Client: The target is a bacterial phenylacetate-coenzyme A ligase.

Target sequence: MEKITGRSDDMMIIRGVNVFPSQIESELLKFAEVEPHYMIYIDRINNLDMMEVDVEMTEEFFSDEVRKIEDLERKLRSRVESSIGINVKIRLVEPRSIPRSEGKAKRVEDRRKI

Starting nanobody: QVQLVESGGGLVQAGGSLRLSCAASGRDISHAIIGWFRQAPGKEREFVAAIRLRRGSTYYADSVKGRFTISRDNAKNTVYLQMNSLKPEDTAVYYCAASYGVLYYSSEEEYRYWGQGTQVTVSS

A model of the two together, with the target as the first chain:
Amino acid sequence: MEKITGRSDDMMIIRGVNVFPSQIESELLKFAEVEPHYMIYIDRINNLDMMEVDVEMTEEFFSDEVRKIEDLERKLRSRVESSIGINVKIRLVEPRSIPRSEGKAKRVEDRRKI
Amino acid sequence: QVQLVESGGGLVQAGGSLRLSCAASGRDISHAIIGWFRQAPGKEREFVAAIRLRRGSTYYADSVKGRFTISRDNAKNTVYLQMNSLKPEDTAVYYCAASYGVLYYSSEEEYRYWGQGTQVTVSS
Repeated sequence: MEKITGRSDDMMIIRGVNVFPSQIESELLKFAEVEPHYMIYIDRINNLDMMEVDVEMTEEFFSDEVRKIEDLERKLRSRVESSIGINVKIRLVEPRSIPRSEGKAKRVEDRRKI
Repeated sequence: QVQLVESGGGLVQAGGSLRLSCAASGRDISHAIIGWFRQAPGKEREFVAAIRLRRGSTYYADSVKGRFTISRDNAKNTVYLQMNSLKPEDTAVYYCAASYGVLYYSSEEEYRYWGQGTQVTVSS
């Protein structure tokens, strides 16, 4: 049974859609091939809001087989997009490459607010 | 947020050398990948070299292998590009870029943080 978490102070507004980091995390945690270490990047390019998520692979899944990685990226993207209602790019990254942070606010980098 | 600042560019004669520096600040990048890209006038930006900071692995474009060396200084959070045996075709604006755990190190779209660039001009 998954815990529903989300509050207005954690909310992101992307292309007019309310998105909570916990929605993304919830979908990622369903995959044994990934670790619970991720970064959400929000940017605005050509007046269009863009969301991308970097997610660590497990050591067990990490391989040089590009097709295997791309297949998982597509599967993750489909699940996350269905949950949040907007397009997202998912990028699988090397194990232990994302800085370890204890604060939830450090999982989102909103570059629209530079 | 990560900020990258390039330095060390300038005018040099063919056959000469320059060392570019990329100083990183803000968030810890000790296990990121740092790449150098360059753009000559009228051309698309191209990959030059990269280093995976956690593993120490280095990568080079064929056009610079044997002439350029990428290295790091952990004490200063700085990456260097030593450019030897410079040729006029090395003339370009050189950019430092960074990201965490990039698999496709030669693809510029994989890098999330970019410096503003430093001009290198090689005269004949």

Consultant: The structures and binding effects here are computed, so take them as plausible estimates rather than measurements.

Client: The first trial makes the binder substitutions S99R and Y113F. What happens?

Consultant: Predicted binding is much weaker. In the starting CDR3, Ser99 hydrogen-bonds to the target's Arg91, and Tyr113 to its Glu109. Arginine would bring like charges together, and phenylalanine lacks the bonding hydroxyl. Either could hurt, but the variant has no reliable placement on the target. The start remains our baseline, the design each trial builds on.

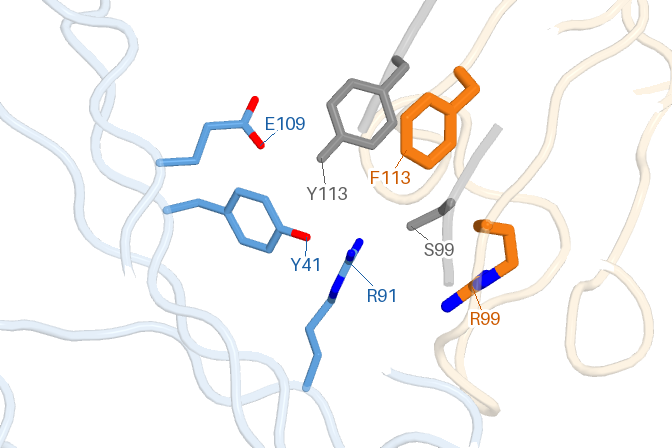
S99R and Y113F near target Tyr41, Arg91 and Glu109, with old side chains gray, new ones orange and target residues blue. These views use one predicted model apiece and draw its polar contacts as dashes; the text counts only contacts that most of the models share.

Client: What about R54Y with L103R?

Consultant: The predicted effect is negative. Arg54 in CDR2 hydrogen-bonds to the backbone of target Pro95, while Leu103 in CDR3 rests against target Ile69. A charged arginine may suit that hydrophobic neighbour poorly, but the new contacts are uncertain and neither substitution is tested alone.

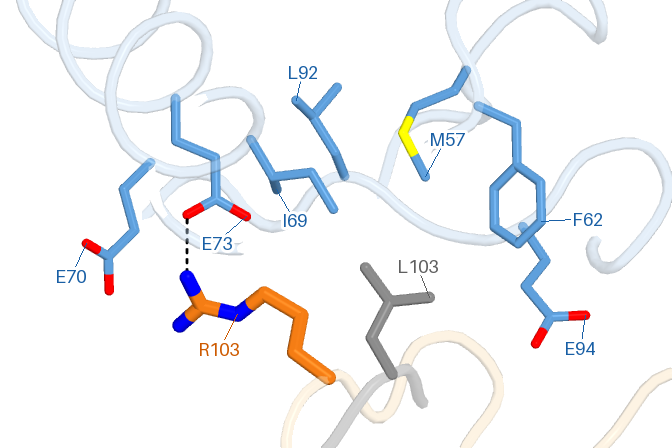
L103R with target residues including Phe62, Ile69, Glu70 and Glu73.

Client: And V102E, in CDR3?

Consultant: Predicted binding is stronger, and this becomes the baseline. Val102 only grazes target Arg91, whereas Glu102 lies against the target's Met57, Phe62 and Ile69 and forms a backbone-to-backbone hydrogen bond with its Leu92. That closer fit seems to outweigh the like charge of target Glu94 nearby.

The whole binder also shifts. In CDR1, Arg27 trades a salt bridge with target Glu109 for hydrogen bonds to target Tyr41 and Ser97. Target Glu94 gains a hydrogen bond with binder His31 and loses its salt bridge with binder Arg52.

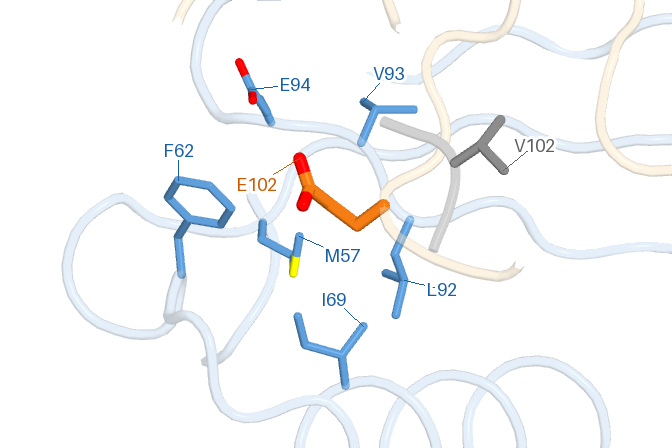
V102E near target Met57, Phe62, Ile69 and Leu92, with the old binder overlaid on the new pose.

Client: How do R55L and G101A fare together?

Consultant: They make predicted binding much weaker. Arg55 in CDR2 forms salt bridges with target Asp64 and Glu94 and leans on target Phe62, while Gly101 in CDR3 makes little contact. Leucine cannot keep those bridges, which is a plausible cause, though this pair cannot settle it and its modelled position is unreliable.

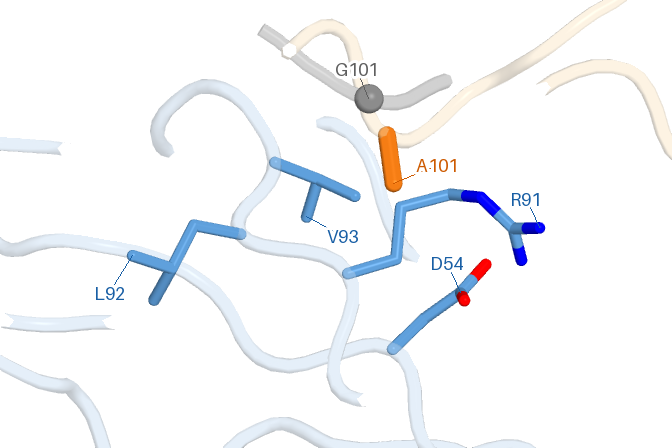
G101A overlaid on the baseline pose, near target Arg91, Leu92 and Val93.

Client: Suppose R55L is paired with H31Y?

Consultant: The predicted effect is strongly negative. Besides bonding to target Glu94, the binder's His31 sits against target Arg96 and Ser97. Both substitutions therefore alter partners of the same glutamate, although no dependable complex emerges to show which matters more.

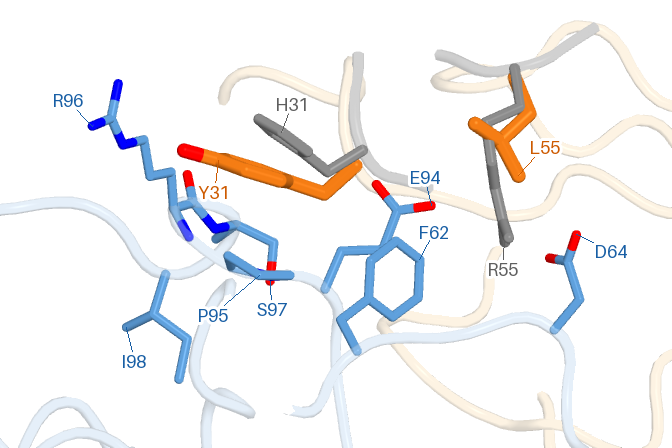
H31Y and R55L overlaid on the baseline pose, near target Phe62, Asp64, Glu94 and Ser97.

Client: What do L103Y and Y104G do?

Consultant: Predicted binding is far weaker. These CDR3 positions face a target helix: Leu103 contacts its Ile69 and Glu70, and Tyr104 skims its Glu70 and Glu73. Tyrosine might crowd the helix, or glycine might loosen the loop, but the variant's geometry is too uncertain to say.

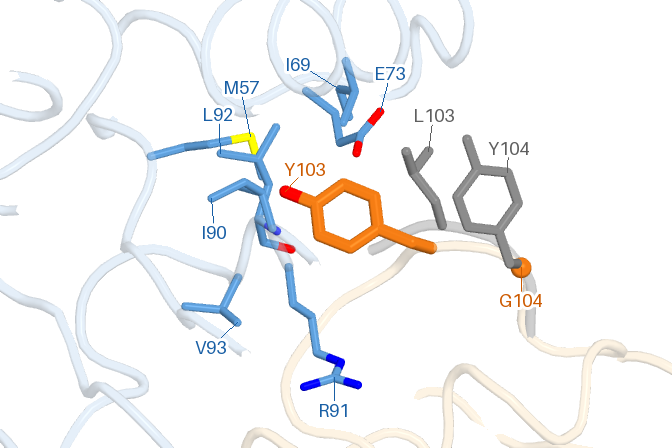
L103Y and Y104G overlaid on the baseline pose, near target Met57, Ile69 and Glu73.

Client: And R112Q?

Consultant: It has a large negative predicted effect. Arg112 in CDR3 lies against target Tyr41 and forms salt bridges with target Glu52 and Asp54. With neutral glutamine, the binder finds no convincing position. I infer that this acidic patch favors a positive charge, even with target Arg91 close by.

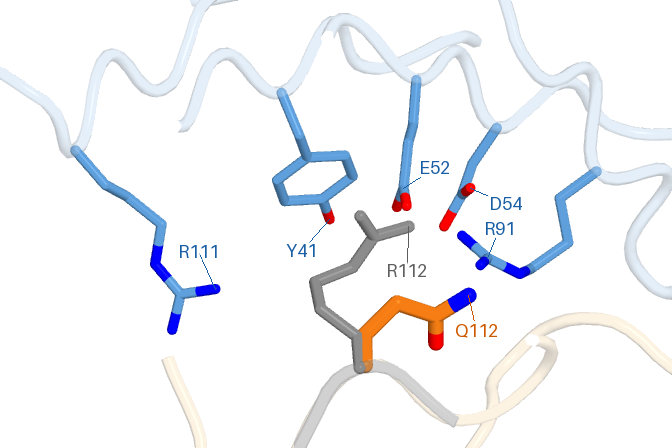
R112Q overlaid on the baseline pose, near target Tyr41, Glu52 and Asp54.

Client: What does H31Y do alone?

Consultant: Predicted binding is much weaker, with no trustworthy arrangement of the complex. The compact histidine can bond to target Glu94 while fitting against target Arg96 and Ser97. Tyrosine can hydrogen-bond too, but may be too long to do both.

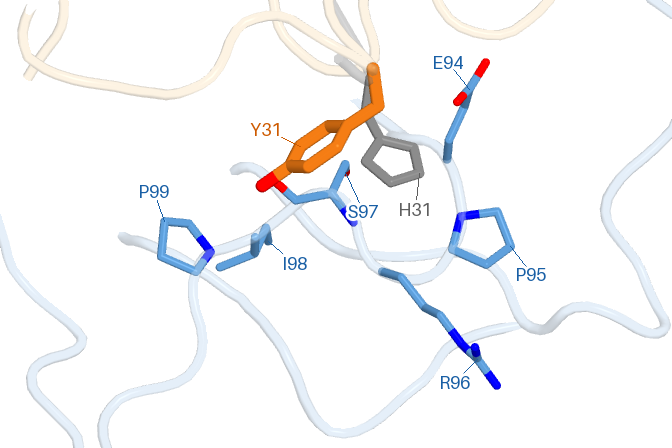
H31Y overlaid on the baseline pose, near target Glu94, Arg96 and Ser97.

Client: How about E110S?

Consultant: The predicted effect is sharply negative. Glu110 in CDR3 makes a salt bridge with target Lys89 and a backbone hydrogen bond to target Arg91. Serine's contacts cannot be established, but it is short and uncharged, so losing the bridge is the likely cost.

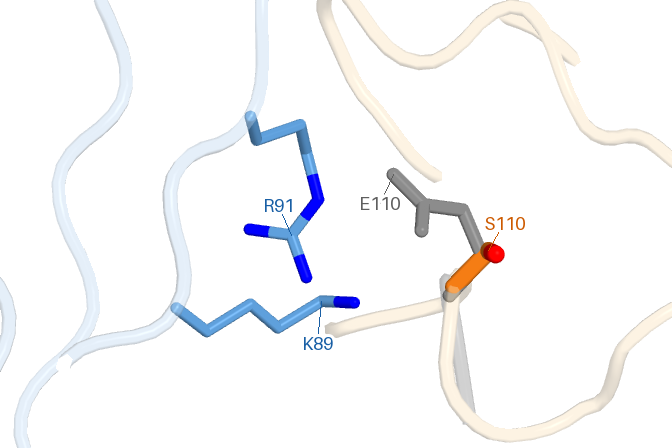
E110S overlaid on the baseline pose, near target Lys89 and Arg91.

Client: What comes of R55Y with E109D?

Consultant: Much weaker predicted binding, and no settled placement. The binder's own Glu109, in CDR3, only brushes target Lys89 and Arg91. Suspicion falls more on position 55, where tyrosine might still meet target Phe62 but cannot replace the salt bridges. The trial does not separate the two.

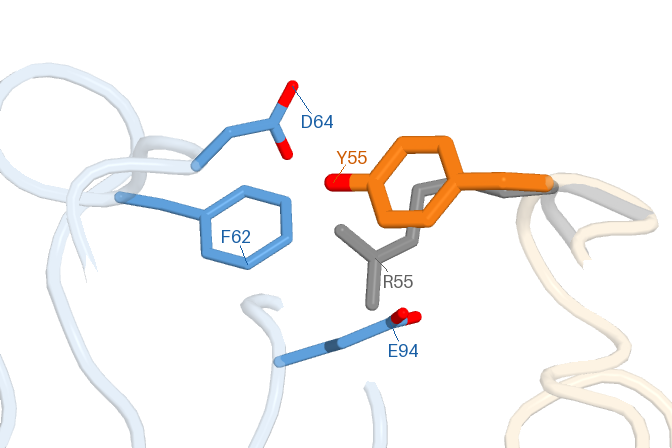
R55Y overlaid on the baseline pose, near target Phe62, Asp64 and Glu94.

Client: And R55Y with G101I?

Consultant: This pair is also strongly negative for predicted binding. The same charge disappears, and a bulky, branched side chain replaces a glycine lying beside the target strand from Arg91 to Val93. Crowding could add to the damage, though the new contacts are unresolved.

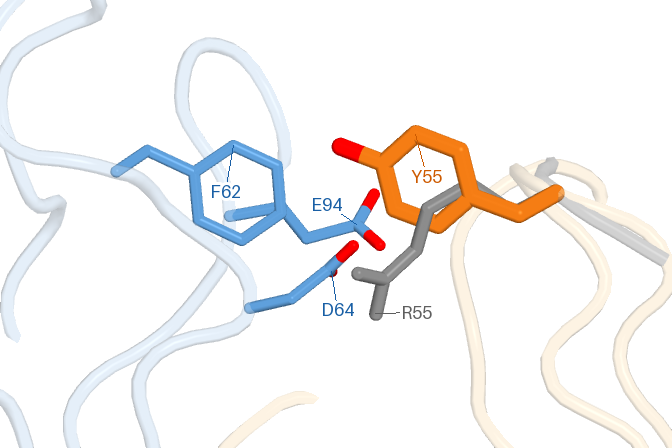
R55Y from this pair overlaid on the baseline pose, beside target Phe62, Asp64 and Glu94.

Client: What about R55L by itself?

Consultant: Predicted binding is far weaker, and the binder cannot be placed with confidence. Replacing Arg55 is thus enough on its own, probably because target Asp64 and Glu94 lose their positive partner. The earlier pairing with R55L therefore says little about G101A.

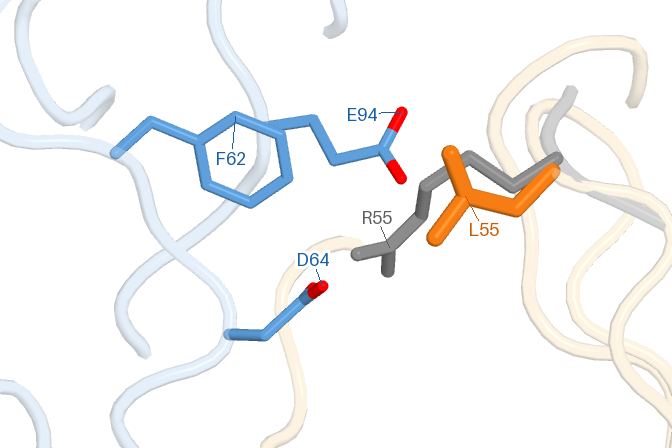
R55L overlaid on the baseline pose, near target Phe62, Asp64 and Glu94.

Client: How does G101A do with S107R?

Consultant: Predicted binding is much stronger, and both join V102E in the baseline. Ala101 settles against target Arg91, which glycine hardly reaches. Elsewhere in CDR3, Ser99 gains a hydrogen bond to that arginine, Leu103 meets target Val66, and Tyr104 hydrogen-bonds to target Glu70, while Tyr100 loses its packing against target Val93.

Position 107, also in CDR3, has no lasting target contact as serine or arginine. Alanine may fill a small gap and steady the loop, and arginine may complement the target's acidic groups from a distance, but neither can take the credit alone.

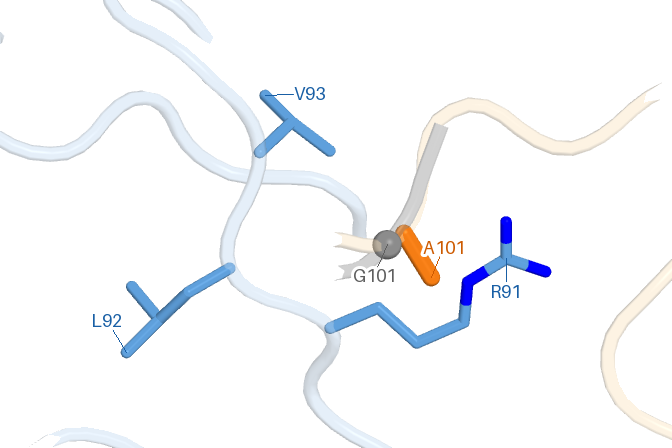
G101A beside target Arg91, Leu92 and Val93.

Client: What happens with Y100Q?

Consultant: The predicted effect is strongly negative, and the contacts do not really explain it. Both side chains touch the target only lightly, around its Asp54, Arg91 and Val93. Binder Arg27 loses its bond to the target's Ser97 backbone, yet binder Arg54 and Glu110 gain salt bridges with target Glu94 and Arg91, respectively. Perhaps the aromatic ring helps shape CDR3.

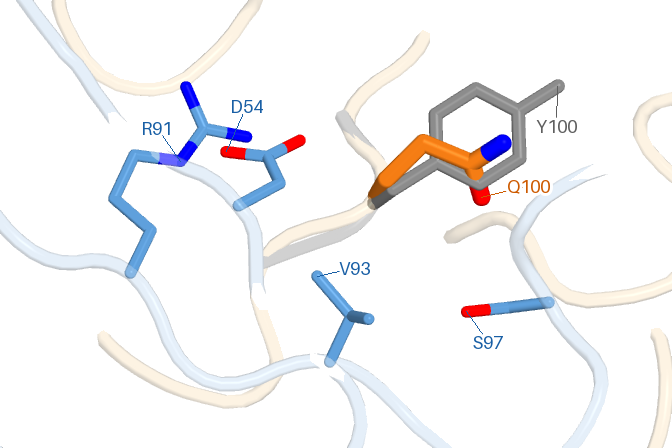
Y100Q beside target Asp54, Arg91, Val93 and Ser97.

Client: And R55L on this baseline?

Consultant: Predicted binding is again much weaker. Arginine lies against target Phe62 and bridges to target Asp64 and Glu94, whereas leucine scarcely reaches Asp64. The binder's Arg54 takes up contacts with Phe62 and Glu94, including a salt bridge, but apparently cannot compensate. Losses also spread: binder Arg27 loses its bond to target Tyr41, and binder His31 and Tyr104 stop packing against target Arg96 and Glu70, respectively.

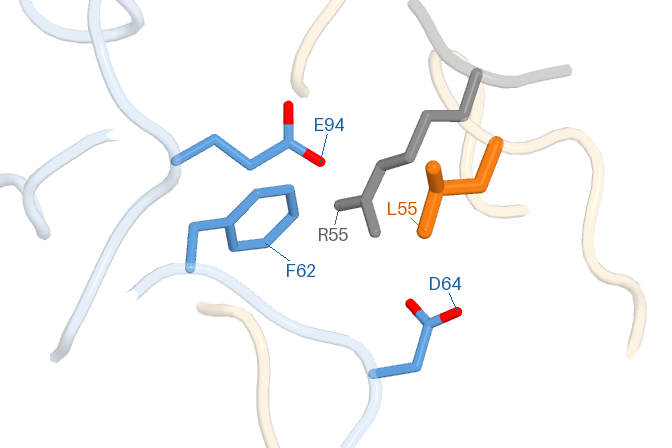
R55L beside target Phe62, Asp64 and Glu94.

Client: What does R27Y do in CDR1?

Consultant: Its predicted effect is negative. Tyrosine keeps the hydrogen bond to the target's Ser97 backbone and the contact with its Pro99, but loses the bond to its Tyr41. That loss may be the cause, despite a new salt bridge between binder Arg54 and target Glu94. Flexible arginine, with several hydrogen-bond donors, seems better able to span both partners.

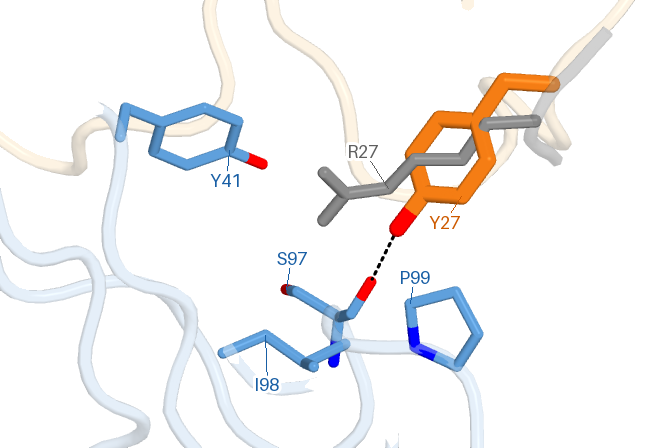
R27Y beside target Tyr41, Ser97 and Pro99.

Client: Which design comes out best overall?

Consultant: The one carrying G101A, V102E and S107R. Its predicted binding is much stronger than the start's, and its interface is modelled with confidence.

Final sequence: QVQLVESGGGLVQAGGSLRLSCAASGRDISHAIIGWFRQAPGKEREFVAAIRLRRGSTYYADSVKGRFTISRDNAKNTVYLQMNSLKPEDTAVYYCAASYAELYYSREEEYRYWGQGTQVTVSS

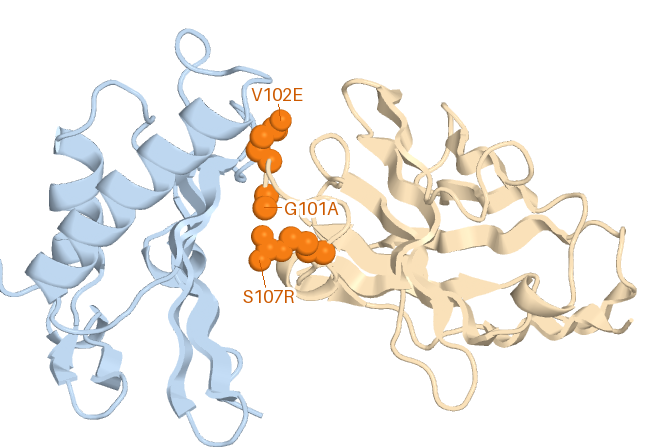
The final complex, with the target pale blue, the binder pale orange and the side chains from G101A, V102E and S107R as orange spheres.

Client: So what does this target want from a binder?

Consultant: The predictions favor matched charges at three binder positions: Arg55 for target Asp64 and Glu94, Arg112 for target Glu52 and Asp54, and Glu110 for target Lys89. In CDR1 they favor hydrogen bonders of suitable length, with Arg27 reaching target Tyr41 and Ser97, and His31 meeting target Glu94.

In CDR3 they favor tyrosine at 100 and glutamate at 102, which fits against target Met57 and Ile69 while its backbone pairs with target Leu92. With support only from paired substitutions, they also favor small Ser99 and Ala101 beside target Arg91, Leu103 and Tyr104 along the target helix, and arginine at 107.

They argue against neutralizing those three charged anchors, putting tyrosine at 27 or 31, or assuming that a residue with little contact, such as binder Tyr100, is free to change.